The target is a type II toxin-antitoxin system VapC family toxin from Pseudomonadota.

Target sequence: MRITADTNVLLRLILADDETQSLIAVETMERASLVAVSVHTLGELVWIMERLYKAARPDIAIAIRALIDTENVVINRPMVEAGLTVLDAGGDFADGVIAFDGRFHGGETFVSFDKQAVKLLQGQGIAALQLK

Starting nanobody, numbered sequentially along its chain: EVQLVESGGGLVQPGGSLTLSCAASGFTSGIAIAAWYRQAPGKKRELVAGINLLGKTRYADSVKGRFTISRDNAKNSVYLQMNSLRAEDTAVYYCAASEKVWVPGESDFAYWGQGTLVTVSS

Predicted complex (target, then binder):
């Protein structure tokens, strides 16, 4: 079976609790020949781990990398790596994805009201402009 | 090359305490799930404790309340605090690790240490 996993399915895997849903999630991932994971799902997962579970960013990066390195998991790897690069530098995963996706569509300069986001992306060699 | 090296085993009296350490090296992305297993002579290897990346723990019923698993991700290390030791706890203790965020069972751990012997004398 070739599936797309949502955020809650992935959360059941990461939490590794004893609930019936966690066991079903594991079996579903094991039986699937392909599991597609959207960058949007990964972005939501990062947010939940940071804001609700208070996980440290290095630990979040480990979790995301463990997921994307699973053999039956399929992702947009360049886009996810762009998010992870920003996350490793102390920034927001979503900003890395947005800047990458924008450049793929011809958006050469990331623009934002967020001074910290702009400064961090500039430090990564990404053209970025703070709006006032 | 990934390596797991256990330490801290030894001879201890019943009611005593030991701390086992597992030092990990060579992981590219780090450890997602870690566990301690033990194997007593003539018995199958059994789960003692597990810990995931978010710090959620799981214990065998026989060790609940006596053993505590912990991890220090900055040091790539996993620990097992063993208190109120009993003769039945005598076994070789193995550290196991996975880079996957889920591990259904023992056979799904990719990396294992060589083991450290714990003997609880009677």
């Amino acid at each position: 079976m070739r599936i797309t996993a949502d955020t809650n399915v992935l959360l059941r895997l990461i939490l590794a609790d004893d609930e019936t849903q966690s066991l079903i999630a594991v079996e579903t991932m094991e039986r699937a020949s392909l599991v597609a994971v959207s960058v949007h799902t990964l972005g939501e997962l990062v947010w939940i781990m940071e804001r609700l579970y208070k996980a440290a960013r290095p630990d979040i990066a480990i979790a995301i990398r463990a997921l994307i390195d699973t053999e039956n998991v399929v992702i947009n790897r360049p886009m996810v790596e762009a998010g992870l690069t920003v996350l490793d530098a102390g920034g927001d995963f979503a900003d890395g994805v947005i800047a990458f996706d924008g450049r793929f569509h011809g958006g050469e300069t990331f623009v934002s009201f967020d001074k910290q986001a702009v400064k961090l992306l500039q430090g990564q060699g990404i053209a970025a402009l703070q709006l006032k | 090359e990934v390596q797991l090296v256990e330490s801290g085993g030894g001879l201890v009296q019943p009611g005593g305490s030991l701390t086992l350490s597992c030092a990990a090296s060579g992981f590219t992305s780090g450890i997602a799930i870690a566990a301690w297993y033990r194997q007593a002579p003539g018995k199958k290897r059994e789960l003692v404790a597990g810990i995931n990346l978010l710090g959620k723990t799981r214990y065998a019923d026989s060790v609940k309340g006596r053993f505590t698993i912990s991890r220090d991700n900055a040091k790539n290390s996993v620990y097992l605090q063993m208190n109120s030791l009993r003769a039945e706890d005598t076994a070789v203790y193995y550290c196991a690790a996975s880079e996957k965020v889920w591990v259904p069972g023992e056979s799904d751990f990719a990396y294992w240490g060589q083991g450290t012997l714990v003997t609880v004398s009677s």

Every structure and effect described here is a computed prediction, and none comes from a binding measurement.

Q: Ala32, in the binder's CDR1 loop, lies just within reach of the target's Ile62 and Ala66. What comes of swapping alanine 32 to aspartate?

A: A predicted loss, so the starting sequence remains the working design. The mutant cannot be placed reliably on the target. A charged group may be costly to hold beside nonpolar side chains, or there may be little room for anything larger than alanine.

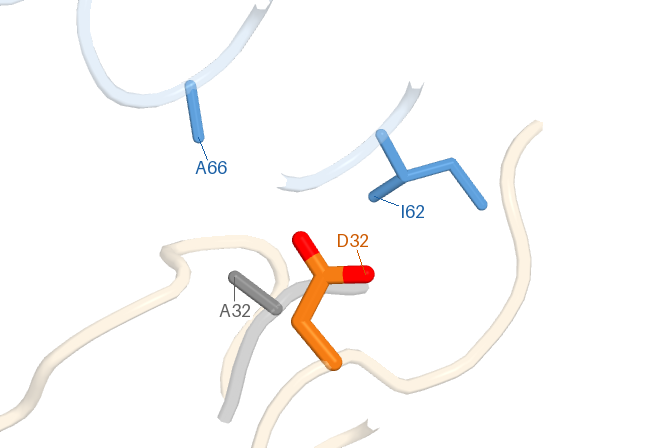
Alanine 32 to aspartate, with the old side chain in gray, the new one in orange, and target residues Ile62 and Ala66 in blue. These views use one predicted model apiece and draw its polar contacts as dashes; the text counts only contacts that most of the models share.

Q: Trp102, in CDR3, rests against the target's Leu13, Val26, Met29 and Thr70 and hydrogen-bonds to its Glu30. How does tryptophan 102 to serine fare?

A: The swap is expected to reduce affinity and is set aside. No dependable bound structure emerges, probably because serine is too small to cover the largely hydrophobic patch under the tryptophan ring.

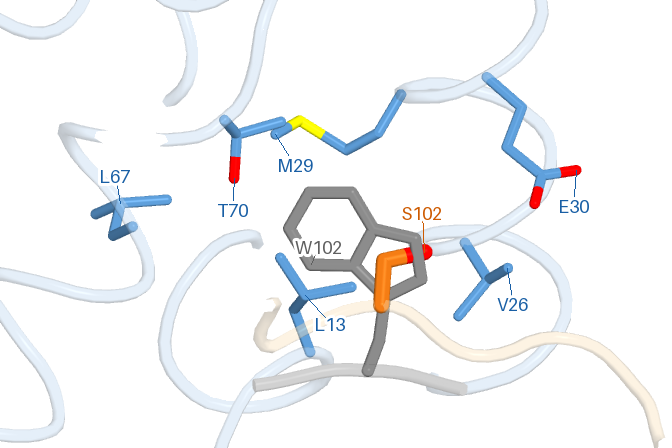
Tryptophan 102 to serine, with target residues Leu13, Val26, Met29, Glu30 and Thr70.

Q: Ser29, in CDR1, grazes the target's Ile62, Arg65 and Asp69. What is the effect of serine 29 to leucine?

A: It is predicted to be damaging, and Ser29 stays. The mutant's position on the target is uncertain, and the faint contacts of serine do not explain the loss.

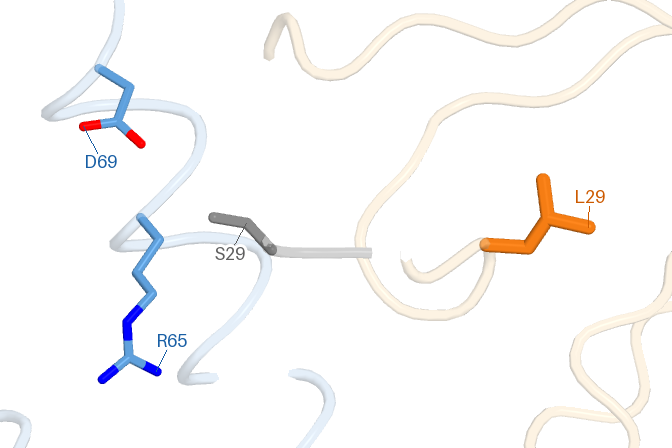
Serine 29 to leucine, overlaid on the working design's pose, near target residues Arg65 and Asp69.

Q: Leu54, in CDR2, sits against the target's Ile14 and Leu15. What follows from leucine 54 to tyrosine?

A: The result is a predicted loss, and the swap is dropped. Without a trustworthy model of the complex, the reason is a guess: the tyrosine hydroxyl may land where it finds neither room nor a good hydrogen-bond partner.

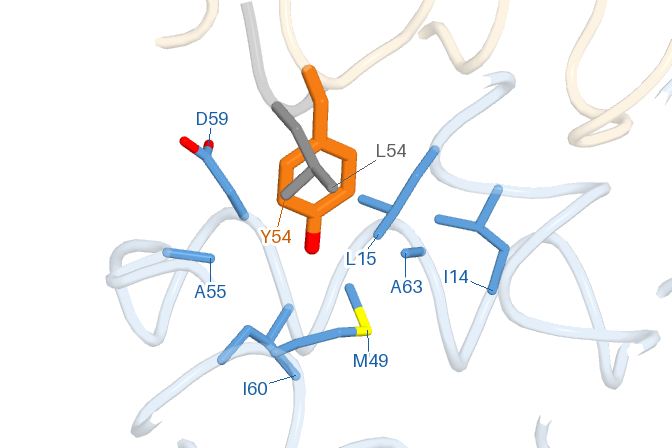
Leucine 54 to tyrosine, with target residues Ile14, Leu15, Met49, Ala55, Asp59 and Ala63.

Q: Lys100, in CDR3, makes only glancing contact with the target's Ala66, Thr70 and Glu71. What happens with lysine 100 to tyrosine?

A: This mutant is expected to bind more weakly, so the lysine remains. Its bound arrangement is unresolved. The swap may remove a loose attraction to the negatively charged Glu71, or the rigid ring may fit less easily than a flexible chain.

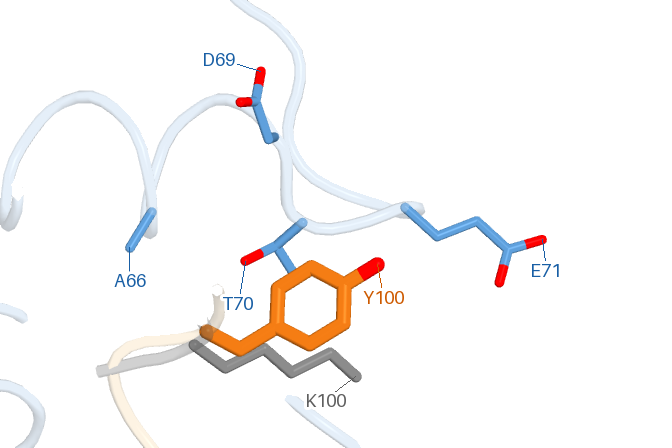
Lysine 100 to tyrosine, with target residues Ala66, Asp69, Thr70 and Glu71.

Q: The binder's Trp102 spans the target's Leu13, Val26, Met29 and Thr70 while hydrogen-bonding to Glu30. What about tryptophan 102 to histidine?

A: Affinity is expected to fall, so tryptophan is retained. The modelling settles on no clear way of binding. Histidine is aromatic and can donate a hydrogen bond, but like serine it presumably offers too little nonpolar surface for this patch.

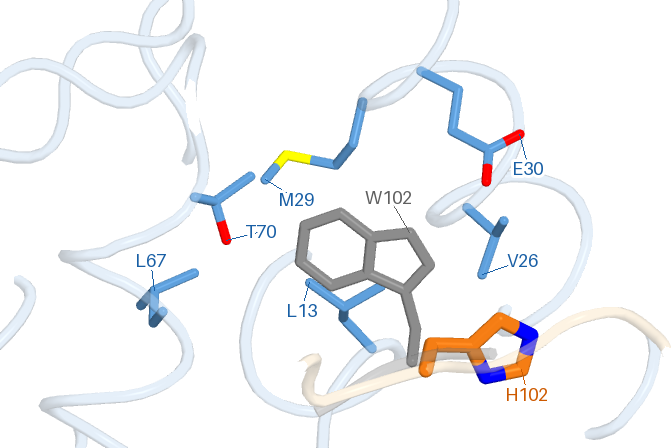
Tryptophan 102 to histidine, with target residues Leu13, Val26, Met29, Glu30 and Thr70.

Q: The binder's Ala32 only brushes Ile62 and Ala66 on a target helix. How does alanine 32 to tryptophan turn out?

A: It is predicted to be damaging and is not kept. The complex is too uncertain to read contacts from. Since a charged residue and a bulky aromatic one both do worse, this position probably suits a small side chain.

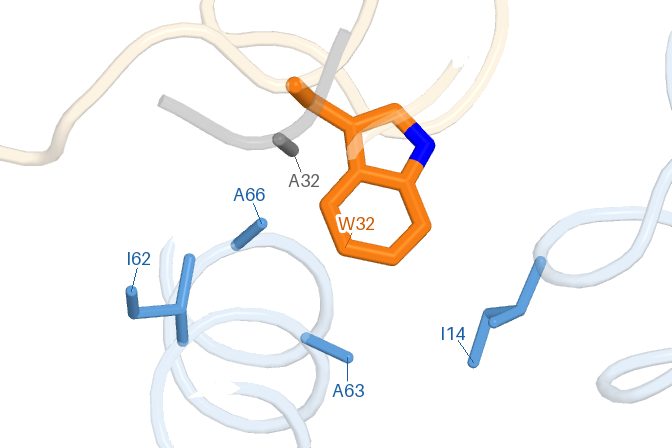
Alanine 32 to tryptophan, with target residues Ile14, Ile62, Ala63 and Ala66.

Q: Gly30, in CDR1, lightly touches the target's Ile62. What does glycine 30 to leucine do?

A: It brings a predicted loss, and the working design keeps its glycine. No reliable placement is found for the mutant. Glycine allows backbone shapes that other residues resist, so leucine may distort the loop or simply crowd the target helix.

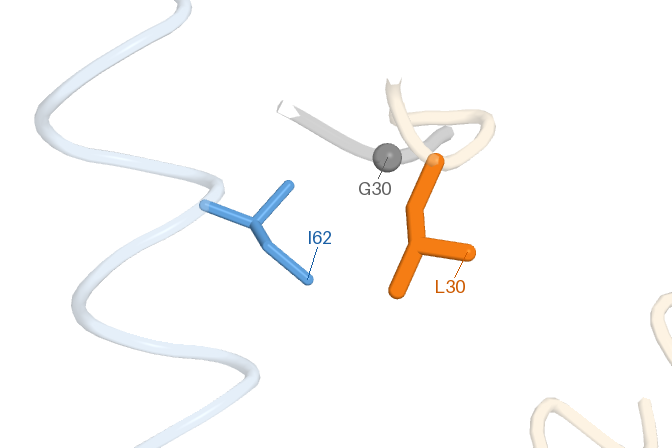
Glycine 30 to leucine, beside target residue Ile62.

Q: The binder's Leu54 leans on the target's Ile14 and Leu15. What is the outcome of leucine 54 to valine?

A: The swap is predicted to be tolerated, with no real change, and the working design stays as it is. Valine holds on to Leu15 but no longer reaches Ile14, which suggests that leucine's contact with Ile14 contributes little.

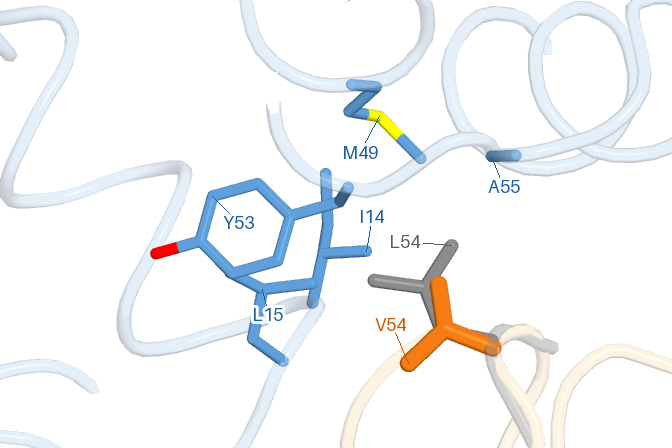
Leucine 54 to valine, with target residues Ile14, Leu15, Met49, Tyr53 and Ala55.

Q: With the binder's Leu54 still against the target's Ile14 and Leu15, what comes of leucine 54 to phenylalanine?

A: A predicted gain, and this mutant becomes the working design. Phe54 keeps both contacts and adds the target's Met49, Ala55, Asp59 and Ala63. The ring appears to fill a mostly nonpolar pocket that leucine and valine only border. Tyrosine differs from phenylalanine by a single hydroxyl, which points to that group as the likely cause of its earlier loss.

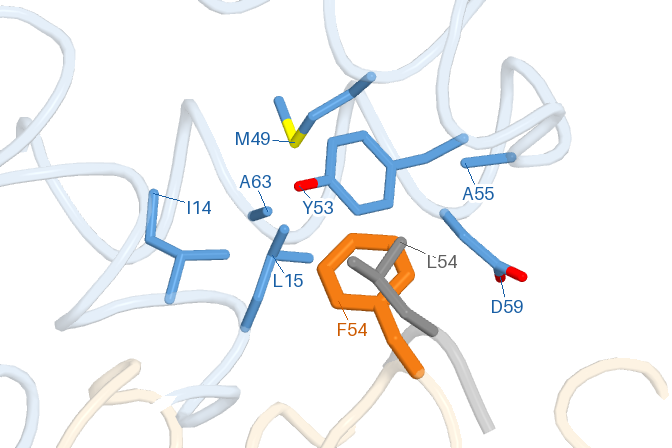
Leucine 54 to phenylalanine, with target residues Ile14, Leu15, Met49, Ala55, Asp59 and Ala63.

Q: In the working design, Ser29 of CDR1 now lies against the target's Arg65. How does serine 29 to tyrosine fare?

A: Predicted affinity is about the same, so serine stays. Tyr29 meets the same Arg65 and gains no other partner. Size alone therefore seems not to explain the loss with leucine, although that swap was made before Phe54 was present.

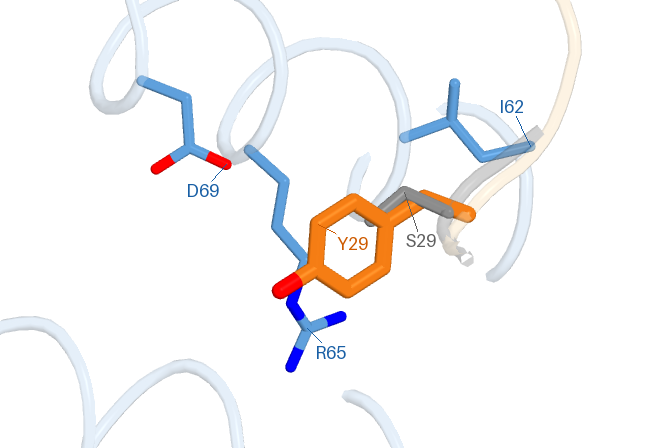
Serine 29 to tyrosine, with target residues Ile62, Arg65 and Asp69.

Q: Pro104, in CDR3, touches the target's Glu30 in the working design. What follows from proline 104 to arginine?

A: The swap is expected to enhance affinity and is carried forward. Arg104 keeps the contact with Glu30 and adds a salt bridge to it, a charge pairing that probably accounts for the gain. Nearby, the binder's Val101 picks up the target's Ala66, and Trp102 settles against Glu30.

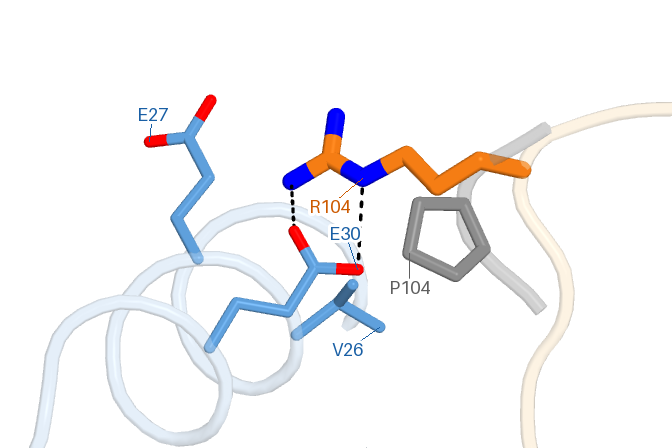
Proline 104 to arginine, with target residues Val26, Glu27 and Glu30.

Q: Ala34, in CDR1, has no consistent contact with the target. What is the effect of alanine 34 to methionine?

A: It is predicted to be advantageous, and Met34 joins Phe54 and Arg104 in the working design. Methionine has no lasting contact with the target either, and the binder's Val101 loses the target's Ala66, so the contacts do not explain the gain. Better packing within the nanobody is one possibility.

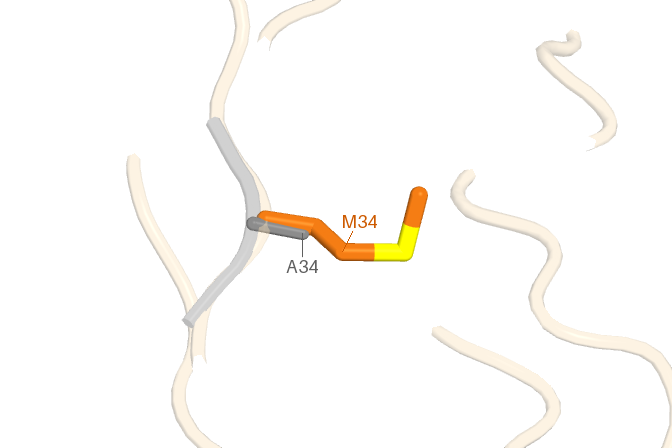
Alanine 34 to methionine, with no target residue close enough to be drawn.

Q: The binder's Phe54 sits among the target's Ile14, Leu15, Met49, Ala55, Asp59 and Ala63. What happens with phenylalanine 54 to threonine?

A: The predicted loss is large, and phenylalanine stays. Thr54 reaches only Leu15, and the binder's Val101 also loses a contact with the target's Leu13. A short, polar side chain presumably leaves most of the pocket empty.

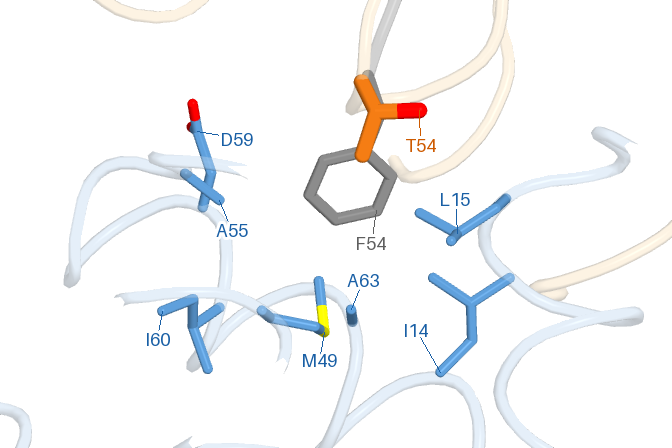
Phenylalanine 54 to threonine, with target residues Ile14, Leu15, Met49, Ala55, Asp59 and Ala63.

Q: Lys56, in CDR2, rests on Ala16 in a target loop. What does lysine 56 to asparagine do?

A: It is predicted to be neutral and is not adopted. Asn56 keeps Ala16, touches the target's Asp17 and hydrogen-bonds to the backbone of its Leu15. The new bond may do little more than replace bonds to water, so extra contacts need not mean a better design.

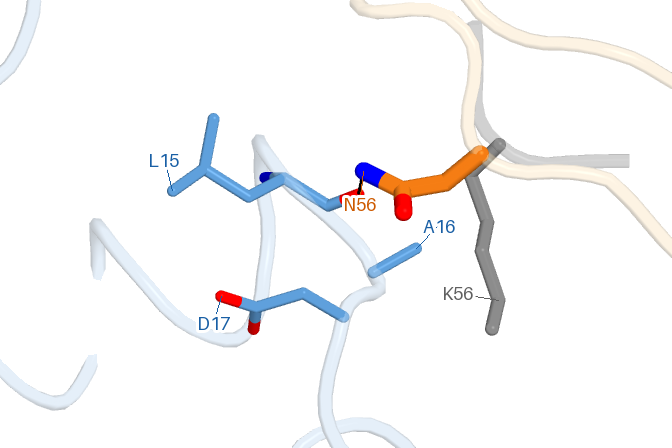
Lysine 56 to asparagine, with target residues Leu15, Ala16 and Asp17.

Q: The ring of the binder's Phe54 contacts the target's Ile14, Leu15, Met49, Ala55, Asp59 and Ala63. How does phenylalanine 54 to valine turn out?

A: The swap is expected to reduce affinity sharply and is discarded. Valine retains only Leu15, and the binder's Val101 again parts from the target's Leu13. Nonpolar valine fares much like threonine, so lost bulk is the likelier cause than polarity. Valine could match leucine earlier probably because neither filled the pocket.

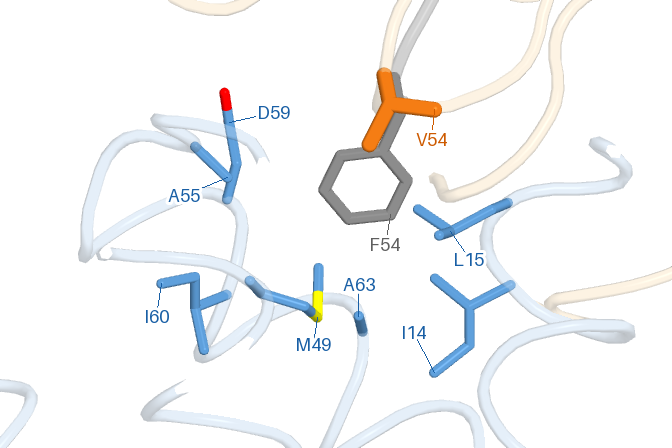
Phenylalanine 54 to valine, with target residues Ile14, Leu15, Met49, Ala55, Asp59 and Ala63.

Q: Asn52, in CDR2, hydrogen-bonds to the backbone of the target's Leu15. What comes of asparagine 52 to tyrosine?

A: A predicted gain, which the working design takes up. Tyr52 gives up the hydrogen bond and lies against the target's Ala16, while the binder's Val101 gains the target's Ala66 and Leu67. The added nonpolar contact, including a closer fit of CDR3, seems to outweigh the lost bond.

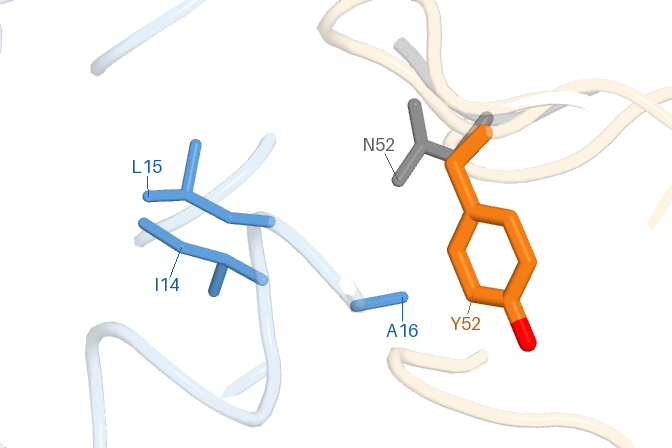
Asparagine 52 to tyrosine, with target residues Ile14, Leu15 and Ala16.

The best design overall combines alanine 34 to methionine, asparagine 52 to tyrosine, leucine 54 to phenylalanine and proline 104 to arginine. It shows a large predicted gain over the start, and its interface is modelled with confidence.

Final sequence: EVQLVESGGGLVQPGGSLTLSCAASGFTSGIAIMAWYRQAPGKKRELVAGIYLFGKTRYADSVKGRFTISRDNAKNSVYLQMNSLRAEDTAVYYCAASEKVWVRGESDFAYWGQGTLVTVSS

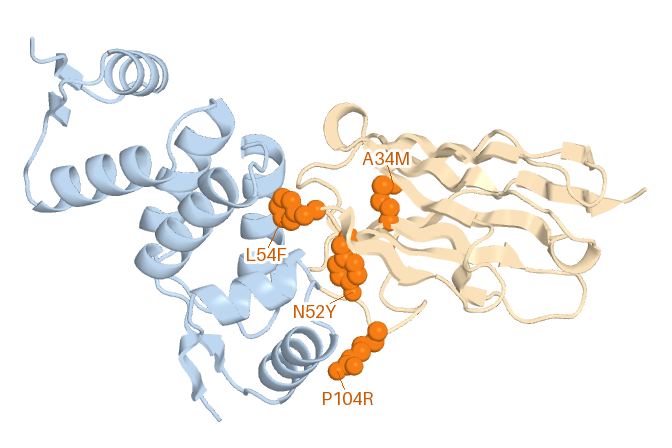
The whole final complex, with the target in pale blue, the binder in pale orange and the side chains that differ from the start as orange spheres.

Against this target, the predictions favor a binder with two aromatic anchors. Phenylalanine at 54 fills the pocket lined by the target's Ile14, Leu15, Met49, Ala55, Asp59 and Ala63, and tryptophan at 102 covers its Leu13, Val26, Met29 and Thr70 while hydrogen-bonding to Glu30. They also favor arginine at 104 to pair with that glutamate, tyrosine at 52 against the target's Ala16, and methionine at 34 for reasons the contacts do not reveal. The binder's Leu53 and Val101 add nonpolar contact and its framework Asn73 hydrogen-bonds to the target's Asp59, though none of these three is varied.

The swaps predicted to be worth avoiding are smaller side chains at either anchor, tyrosine at 54 or 100, leucine at 29 or 30, and aspartate or tryptophan at 32. Tyrosine at 29 and asparagine at 56 are expected to be tolerated but to add nothing.